# Reading an antibody interface with a DUF6156 protein

The target is a DUF6156 family protein from Pseudacidovorax, possibly just one domain of it. Every effect described here comes from computed structures and computed rankings, and none has been confirmed by experiment.

Target sequence: MNESAQSGLRYFSSYSGRGLPLRLVGELPPEAIAHRNTCFRASYDEAGRPLCIEKLVYGAVEMRYDYRWAADGALAGVTVSEEGEAPRELVLG

Starting antibody Fv: VH: QVQLQQWGAGLLKPSETLSLTCGVYGESLGGSYWSWVRQPPGKRLEWIGEIFPGVPADYHPSLKSRVTISLDMSKNQFSLNLTSVTAADTAVYFCARDPMTIEGGFDPWGQGTLVTVSS VL: DIQMTQSPSFVSASVGDRVTITCRASQGSINYVAWYQQKPGKAPKLVIYATDKLQSGVPSRFSGSGSGTEFTLTISSLQPEDFATYYCQHLDGYYSFGQGTKLEIK

Structure prediction before any mutation:
């Protein structure tokens, strides 16, 4: 498989699971991105933990999740931003 | 390189609480999902539940009322408690690391602990 | 909720044979399946993930395929170390496993 993506951003067709963190699925090769109306874009830290996950619709960010991690690797919080709405904190329990 | 080792009592009487611990070596608990799975004698593997550090555990609906999975981040361990056991809970119990997406699989696994509930 | 049914439950085969094991979902479509090999007294070992991806360290004689409700594991030329029980698993919900297929030497 070609190793052409170097930005540290990864693209996915969807997600799965029942909660957080979102489990992205269907990683897209660079050539497939231009042919989709909807996809997910994610950045990760060096340990492979998501930092930011965005839902893209026609190239525009419709929803953005910003992940914060404690020093011990526990998920400390998630901020959700939707177009036209104030950012909010998700309750993790 | 990542290894899971598990321990706990293997013989219980009905109504007691099953308690097992899984130690994780070579990787921090943080940033990963961790599961317990069991295998009754001669039967299929059954997923019990999972936990992600900082997030409440998620359980199979059939066991949710009796199961608790918890973490100890300082010891890099996670544990399973199953209350009110019966002979039907006799099984080999495994801990395992979950994949970060449904495109993966459970790897690695602990060595397994046979838990027998007397009748 | 989704149950996975494997067929056959039992295979008697010789070294060098090709064996195909099938796993079928009880309802709906599932996205991905994992396959595990388990020897007596041992934990399962991941063989195939994402339906058709070979896990690191697993010989290339193992392969997977399928989509929707039917998935297969194929061993193209059996070796003595391949005699074991094989389980499929879906990962879309509650991670249900198939009942297993025991592969024995003829």
């Amino acid at each position: 498989m070609n190793e052409s993506a170097q930005s540290g951003l990864r693209y996915f067709s969807s997600y799965s699971g029942r909660g957080l963190p979102l489990r992205l699925v269907g990683e897209l090769p660079p050539e497939a991105i231009a042919h989709r109306n909807t996809c997910f874009r994610a950045s990760y830290d060096e340990a492979g933990r998501p930092l930011c996950i965005e839902k893209l619709v026609y190239g525009a960010v419709e929803m953005r999740y910003d992940y914060r991690w404690a020093a011990d690797g526990a998920l400390a919080g998630v901020t959700v931003s939707e177009e036209g709405e104030a950012p909010r904190e998700l309750v993790l329990g | 390189q990542v290894q899971l080792q598990q321990w706990g009592a293997g013989l219980l009487k009905p109504s007691e609480t099953l308690s097992l611990t899984c130690g994780v070596y070579g990787e921090s608990l943080g940033g990963s999902y961790w599961s317990w799975v069991r295998q009754p004698p001669g039967k299929r593997l059954e997923w019990i539940g999972e936990i992600f550090p900082g997030v409440p555990a998620d359980y199979h609906p059939s066991l949710k009322s009796r199961v608790t999975i918890s973490l100890d981040m300082s010891k890099n361990q996670f544990s399973l408690n199953l209350t009110s056991v019966t002979a039907a809970d006799t099984a080999v119990y495994f801990c395992a690391r979950d994949p970060m997406t449904i495109e993966g699989g459970f790897d690695p696994w602990g060595q397994g602990t046979l838990v027998t509930v007397s009748s | 909720d989704i149950q996975m049914t494997q067929s056959p439950s039992f295979v008697s085969a010789s070294v060098g044979d090709r064996v195909t094991i099938t796993c079928r979902a009880s309802q709906g479509s599932i996205n991905y399946v994992a396959w595990y090999q388990q020897k007596p007294g041992k934990a399962p070992k991941l063989v195939i993930y994402a339906t058709d991806k070979l896990q690191s360290g697993v010989p290339s004689r193992f392969s997977g395929s399928g989509s929707g409700t039917e998935f297969t594991l194929t061993i193209s030329s059996l070796q003595p170390e391949d005699f074991a029980t094989y389980y499929c698993q879906h990962l879309d919900g509650y991670y249900s496993f198939g009942q297993g297929t025991k592969l024995e030497i003829k």

Residues are numbered sequentially along each chain. In the starting model, heavy Y33 rests against target P21 and R23, while heavy E50 and D58 pair with the target's arginines. CDR-H2 covers target P21, W69 and L75, CDR-H3 lies along target L24 to G26, and CDR-L3 meets target R18 and R23. Each step mutates the incumbent, the best design so far, and is compared with it.

## Step 1: heavy Y33V and E50Y

This pair gives a far poorer predicted binder, with no reliable pose. In the incumbent, heavy Y33 hydrogen-bonds to the backbone of target P21, and heavy E50 forms salt bridges with target R18 and R23. Valine lacks the hydroxyl and tyrosine lacks the charge, so either loss could be responsible.

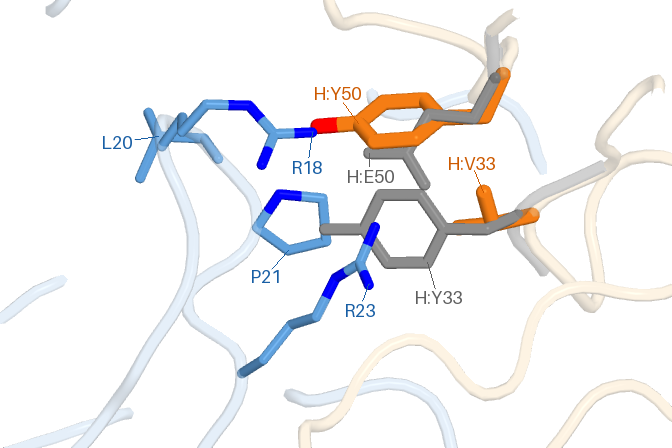
Heavy Y33V and E50Y are overlaid on the earlier pose near target R18, P21 and R23, with old side chains gray, new ones orange and target residues blue. Each close-up shows one of several predicted models, with close polar atoms joined by dashes; the text follows the consensus of the predictions, so the two can differ.

## Step 2: heavy E50D, F52P and I102V

The variant is a much poorer predicted binder and cannot be placed confidently. Aspartate keeps its charge but has less reach toward the arginines. Proline removes the ring lying against target P21, W69 and L75, and valine shortens the side chain beside target S16 and V25.

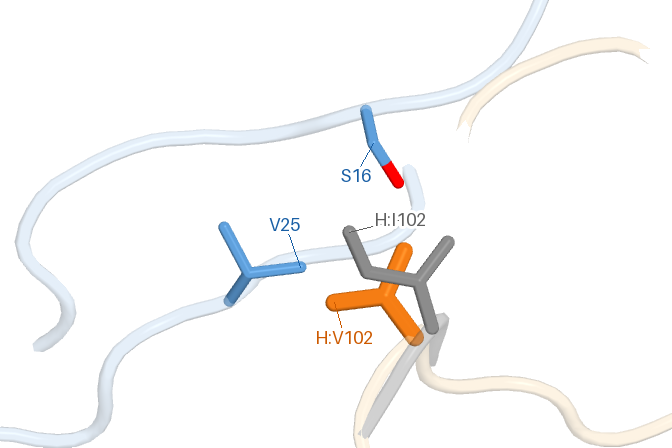
Heavy I102V is overlaid on the earlier pose beside target S16 and V25.

## Step 3: heavy F52Q, D58S and T101K

Together these make a far poorer predicted binder, of uncertain pose. Glutamine brings a polar group to the nonpolar patch under heavy F52, and serine gives up the salt bridge with target R18. Lysine adds a charge where threonine meets target L24.

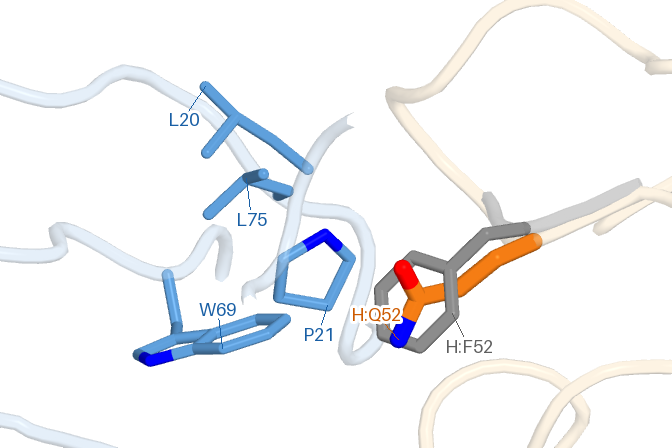
Heavy F52Q is overlaid on the earlier pose among target L20, P21, W69 and L75.

## Step 4: heavy F52A

This single mutation yields a much poorer predicted binder, and no dependable pose remains. Here the cause is isolated. A methyl group presumably cannot cover target P21, W69 and L75 as the phenyl ring does, which may also bear on steps 2 and 3.

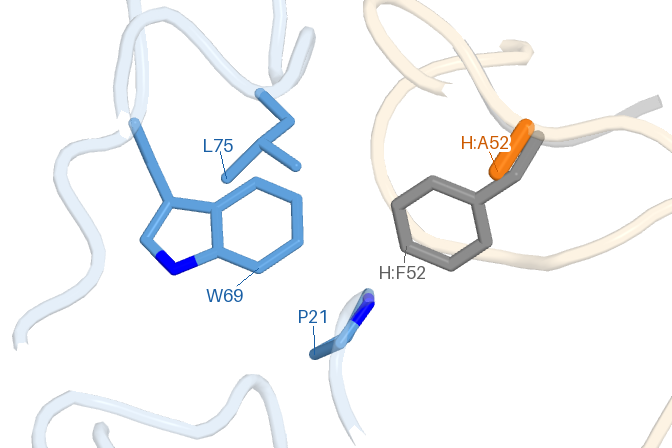
Heavy F52A is shown with target P21, W69 and L75.

## Step 5: heavy F52Y and V55S, light Y95F

The result is a better predicted binder and becomes the incumbent. Heavy Y52 keeps the ring contacts and adds a hydrogen bond to the backbone of target G73. Heavy S55 leaves target L75 and bonds to the backbone of target L20, while light F95 loses the hydrogen bond to target R23.

The pose also shifts, separating heavy E50 from target R18 and bringing heavy M100 against target R49. No one mutation can take the credit.

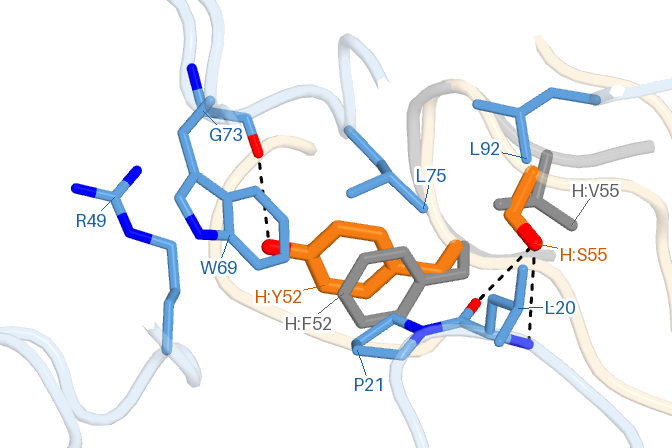
Heavy F52Y and V55S are shown with target L20, P21, W69, G73 and L75.

## Step 6: heavy Y33D and S55A, light Y94H

A far poorer predicted binder results, with no trustworthy pose. Aspartate removes the ring that meets target P21 and R23, and alanine cannot keep serine's bond to target L20. Light Y94 only grazes target R18 in this incumbent, so its contacts say little about its share.

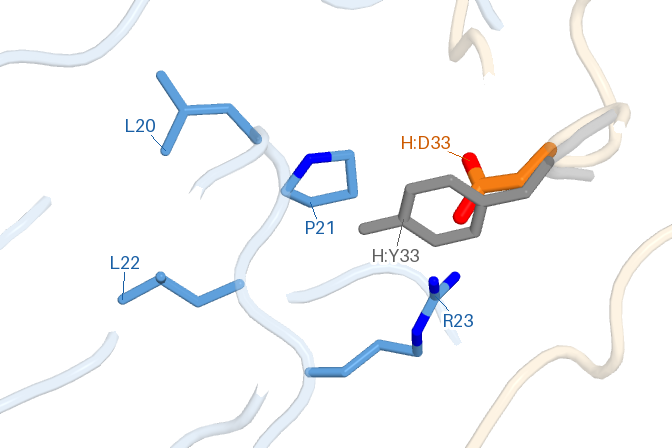
Heavy Y33D is overlaid on the earlier pose beside target L20 to R23.

## Step 7: heavy Y33M and D58S, light N31R

This combination is a much poorer predicted binder whose placement is unresolved. Methionine offers nonpolar bulk but neither tyrosine's flat ring nor its hydroxyl, making it a plausible cause. Heavy D58 and light N31 barely reach the target, although a long arginine could crowd target V25 and G26.

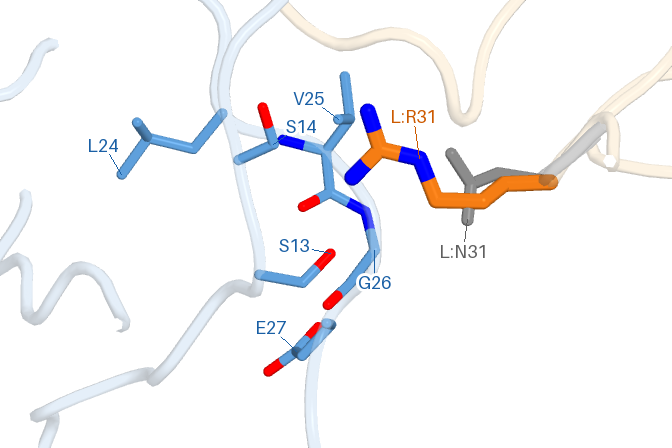
Light N31R is overlaid on the earlier pose near target V25, G26 and E27.

## Step 8: heavy P56K

Lysine makes a better predicted binder, which takes over as incumbent. Proline only brushes target L92 and G93, whereas heavy K56 lies against G93 and forms a backbone-to-backbone hydrogen bond with L92. Proline has no backbone NH and restricts the loop, so the gain may owe more to its removal than to the new charge. Heavy D58 and light G93 also regain their bonds to target R18.

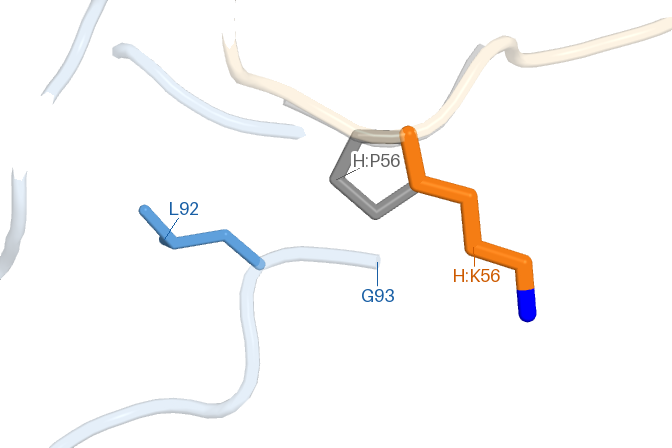
Heavy P56K is shown beside target L92 and G93.

## Step 9: heavy K56V, light N31I

These mutations produce a poorer predicted binder. Heavy V56 still touches target G93 but loses the bond to L92, so simply avoiding proline may not suffice. Light I31 does not keep asparagine's contact with target V25. The two restored bonds to target R18 disappear, although light Y94 gains one.

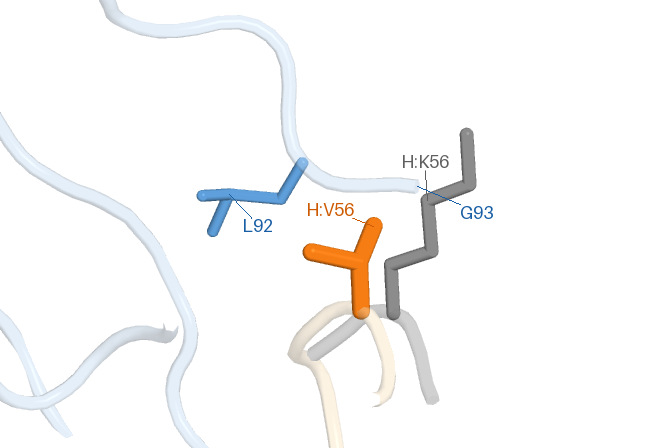
Heavy K56V is shown beside target L92 and G93.

## Step 10: heavy G30D and I102V

The design is a far poorer predicted binder and has no convincing pose. Heavy G30 sits near target D72 and G73, where aspartate could bring crowding or charge repulsion. Valine trims a side chain that touches target S16, R23 and V25.

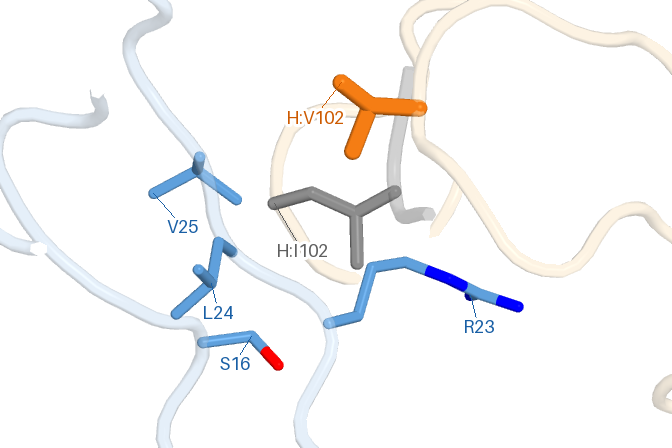
Heavy I102V is shown with target S16, R23, L24 and V25.

## Step 11: heavy Y52H, D58N and M100F

This trio is a much poorer predicted binder, without a settled pose. Histidine offers a smaller, more polar ring to target P21, W69 and L75, and asparagine cannot form the salt bridge with target R18. Rigid phenylalanine may also fit less easily than methionine against target P21 and R49.

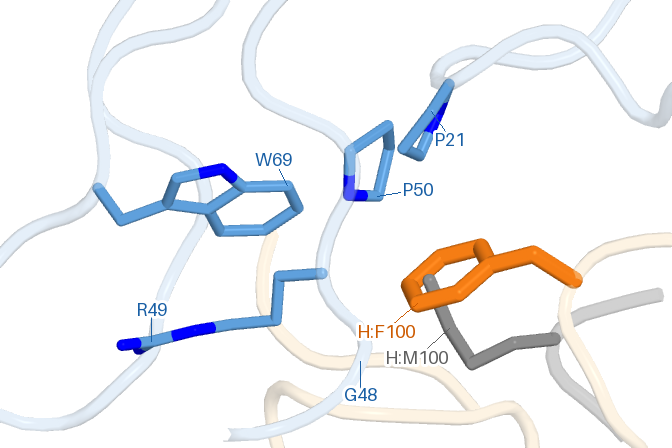
Heavy M100F is shown near target P21, R49, P50 and W69.

## Step 12: heavy S28K, Y33D and T101V

What emerges is a far poorer predicted binder that cannot be positioned reliably. The ring of heavy Y33 is lost again, and lysine replaces a serine bonded to the backbone of target D72. Heavy T101 scarcely touches target R23, making it a less obvious suspect.

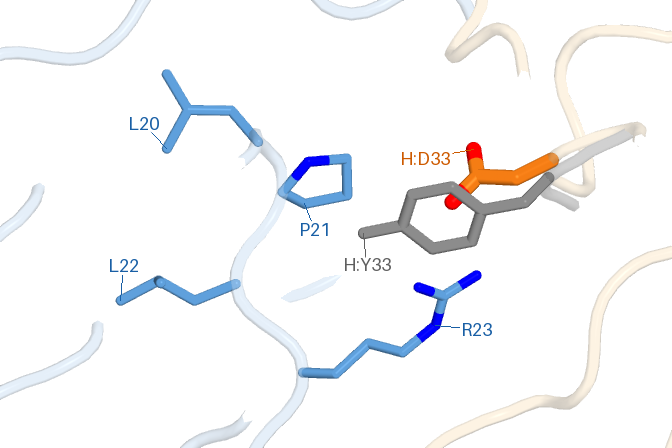
Heavy Y33D is overlaid on the earlier pose next to target P21 and R23.

## Step 13: heavy E50K and I102T

The pair makes a much poorer predicted binder, again lacking a firm pose. Lysine puts a positive charge where glutamate pairs with target R23, probably turning attraction into repulsion. Threonine is also smaller and more polar than the isoleucine against target V25.

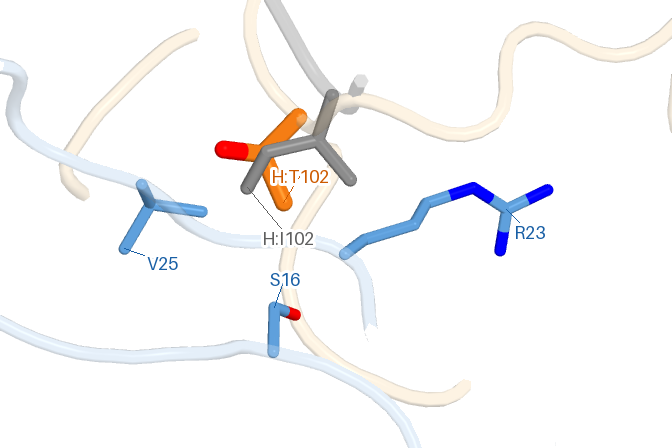
Heavy I102T is overlaid on the earlier pose near target S16, R23 and V25.

## Step 14: heavy S55V, light D92G

This variant is a better predicted binder and replaces the incumbent. Restoring valine trades the hydrogen bond to target L20 for nonpolar contact with target L75, so serine is evidently not required there. Light G92, like the aspartate before it, hardly touches target S16, though glycine may free the loop.

Heavy Y33 now bonds to the backbone of target G19 and L20 as well as P21, and heavy M100 moves from target R49 to R23. The two mutations' contributions cannot be separated.

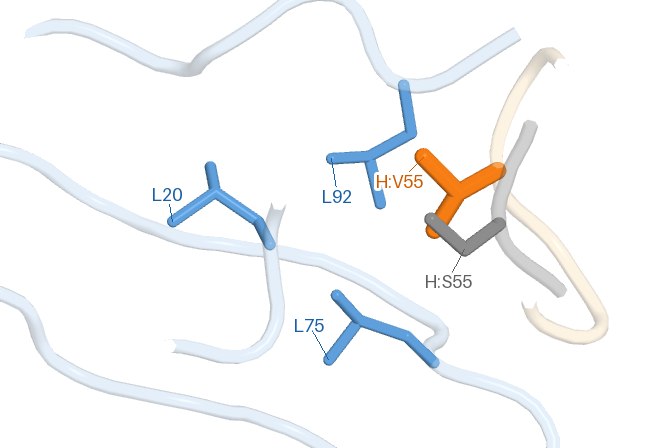
Heavy S55V is shown with target L20, L75 and L92.

## Step 15: heavy Y33F, light F95L

The outcome is a far poorer predicted binder. Heavy F33 touches target L20 and P21, but without a hydroxyl it loses the bonds to the target backbone. Light L95 meets target R18 instead of G17, the pose shifts, and heavy E103 leaves target V25 and G26. The missing hydroxyl is a likely cause, though it is not isolated.

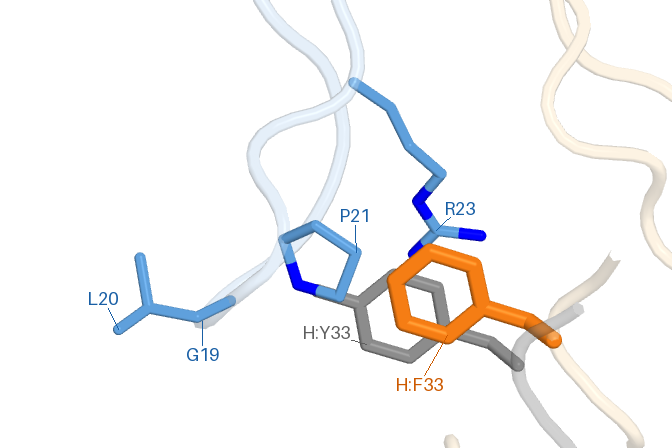
Heavy Y33F is shown with target G19, L20, P21 and R23.

## Step 16: heavy Y33F and G54E, light F95L

Against the incumbent, this is a much poorer predicted binder, with no credible pose. It repeats the previous pair and adds glutamate where glycine skims target A74, L75 and L92. That nonpolar surface probably suits a charged side chain badly.

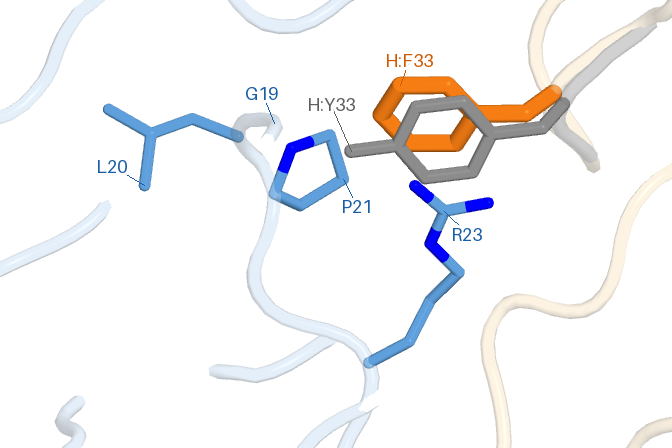
Heavy Y33F is overlaid on the earlier pose near target G19 to P21 and R23.

## Step 17: light Y94I

Isoleucine alone gives a far poorer predicted binder. Tyrosine lies against target R18, whereas isoleucine barely reaches it. An aromatic face suits arginine's flat, charged group, and that contact may steady the whole pose, since heavy M100 loses target R23 and heavy E103 loses target V25 and G26.

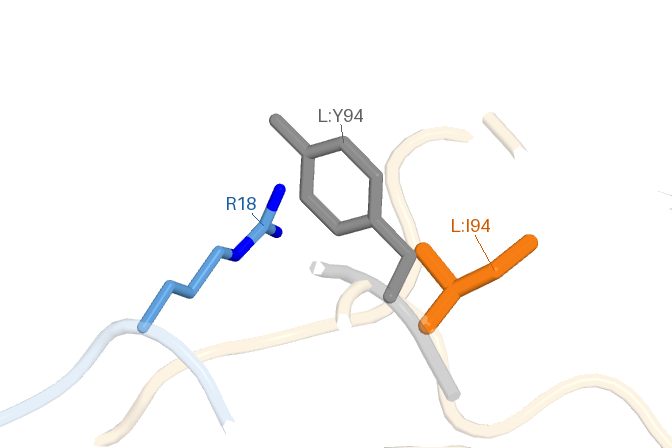
Light Y94I is shown beside target R18.

## Step 18: light I30Y, D52S and Y94F

These changes make a much poorer predicted binder. Light Y30 gains contact with target S13, V25 and G26, light F94 stays against target R18, and light position 52 has no stable contact either way. However, heavy Y33 loses its bond to target G19, heavy M100 leaves target R23, and heavy E103 leaves target V25. The new ring may displace the heavy chain, but the contacts do not settle the cause.

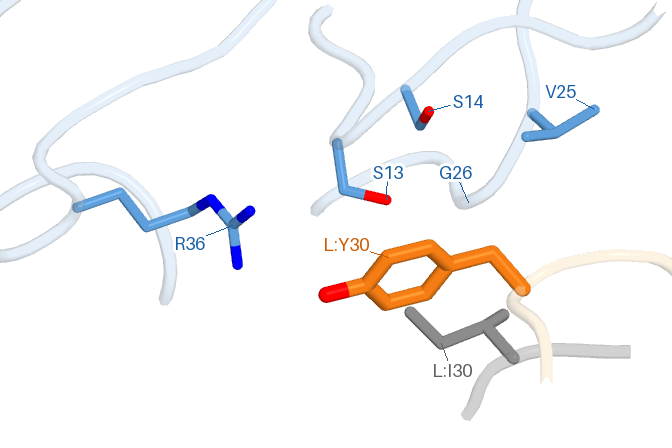
Light I30Y is shown near target S13, V25 and G26, with the old binder overlaid on the new pose.

## The resulting design

The best design comes from step 14 and carries heavy F52Y and P56K with light D92G and Y95F. It is a far better predicted binder than the start, with a confidently modelled interface.

Final sequence: VH: QVQLQQWGAGLLKPSETLSLTCGVYGESLGGSYWSWVRQPPGKRLEWIGEIYPGVKADYHPSLKSRVTISLDMSKNQFSLNLTSVTAADTAVYFCARDPMTIEGGFDPWGQGTLVTVSS VL: DIQMTQSPSFVSASVGDRVTITCRASQGSINYVAWYQQKPGKAPKLVIYATDKLQSGVPSRFSGSGSGTEFTLTISSLQPEDFATYYCQHLGGYFSFGQGTKLEIK

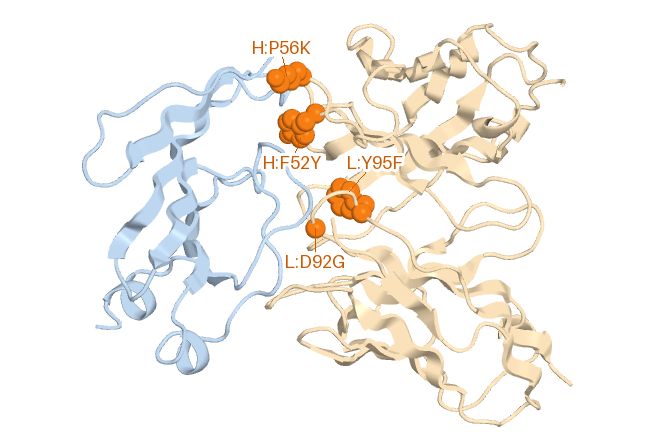
The final complex has the target in pale blue, the binder in pale orange and the side chains that differ from the start as orange spheres.

## What this target wants

The predictions favor aromatic rings at heavy 52, over target P21, W69 and L75, and at light 94, against target R18, with tyrosine at both in the best design. Single mutations support these two positions most directly. Tyrosine also appears to suit heavy 33, where it bonds to the backbone of target G19 to P21, though every replacement came with other mutations.

Around this core, the models favor acidic side chains facing the target's arginines: heavy E50 and D98 for R23, and heavy D58 for R18. They prefer lysine to proline at heavy 56, beside target L92, and accommodate valine at heavy 55, against target L75.

The predictions argue against removing the central rings. More tentatively, they disfavor shortening heavy I102, reversing the charge at heavy 50, or adding acidic side chains at heavy 30 and 54.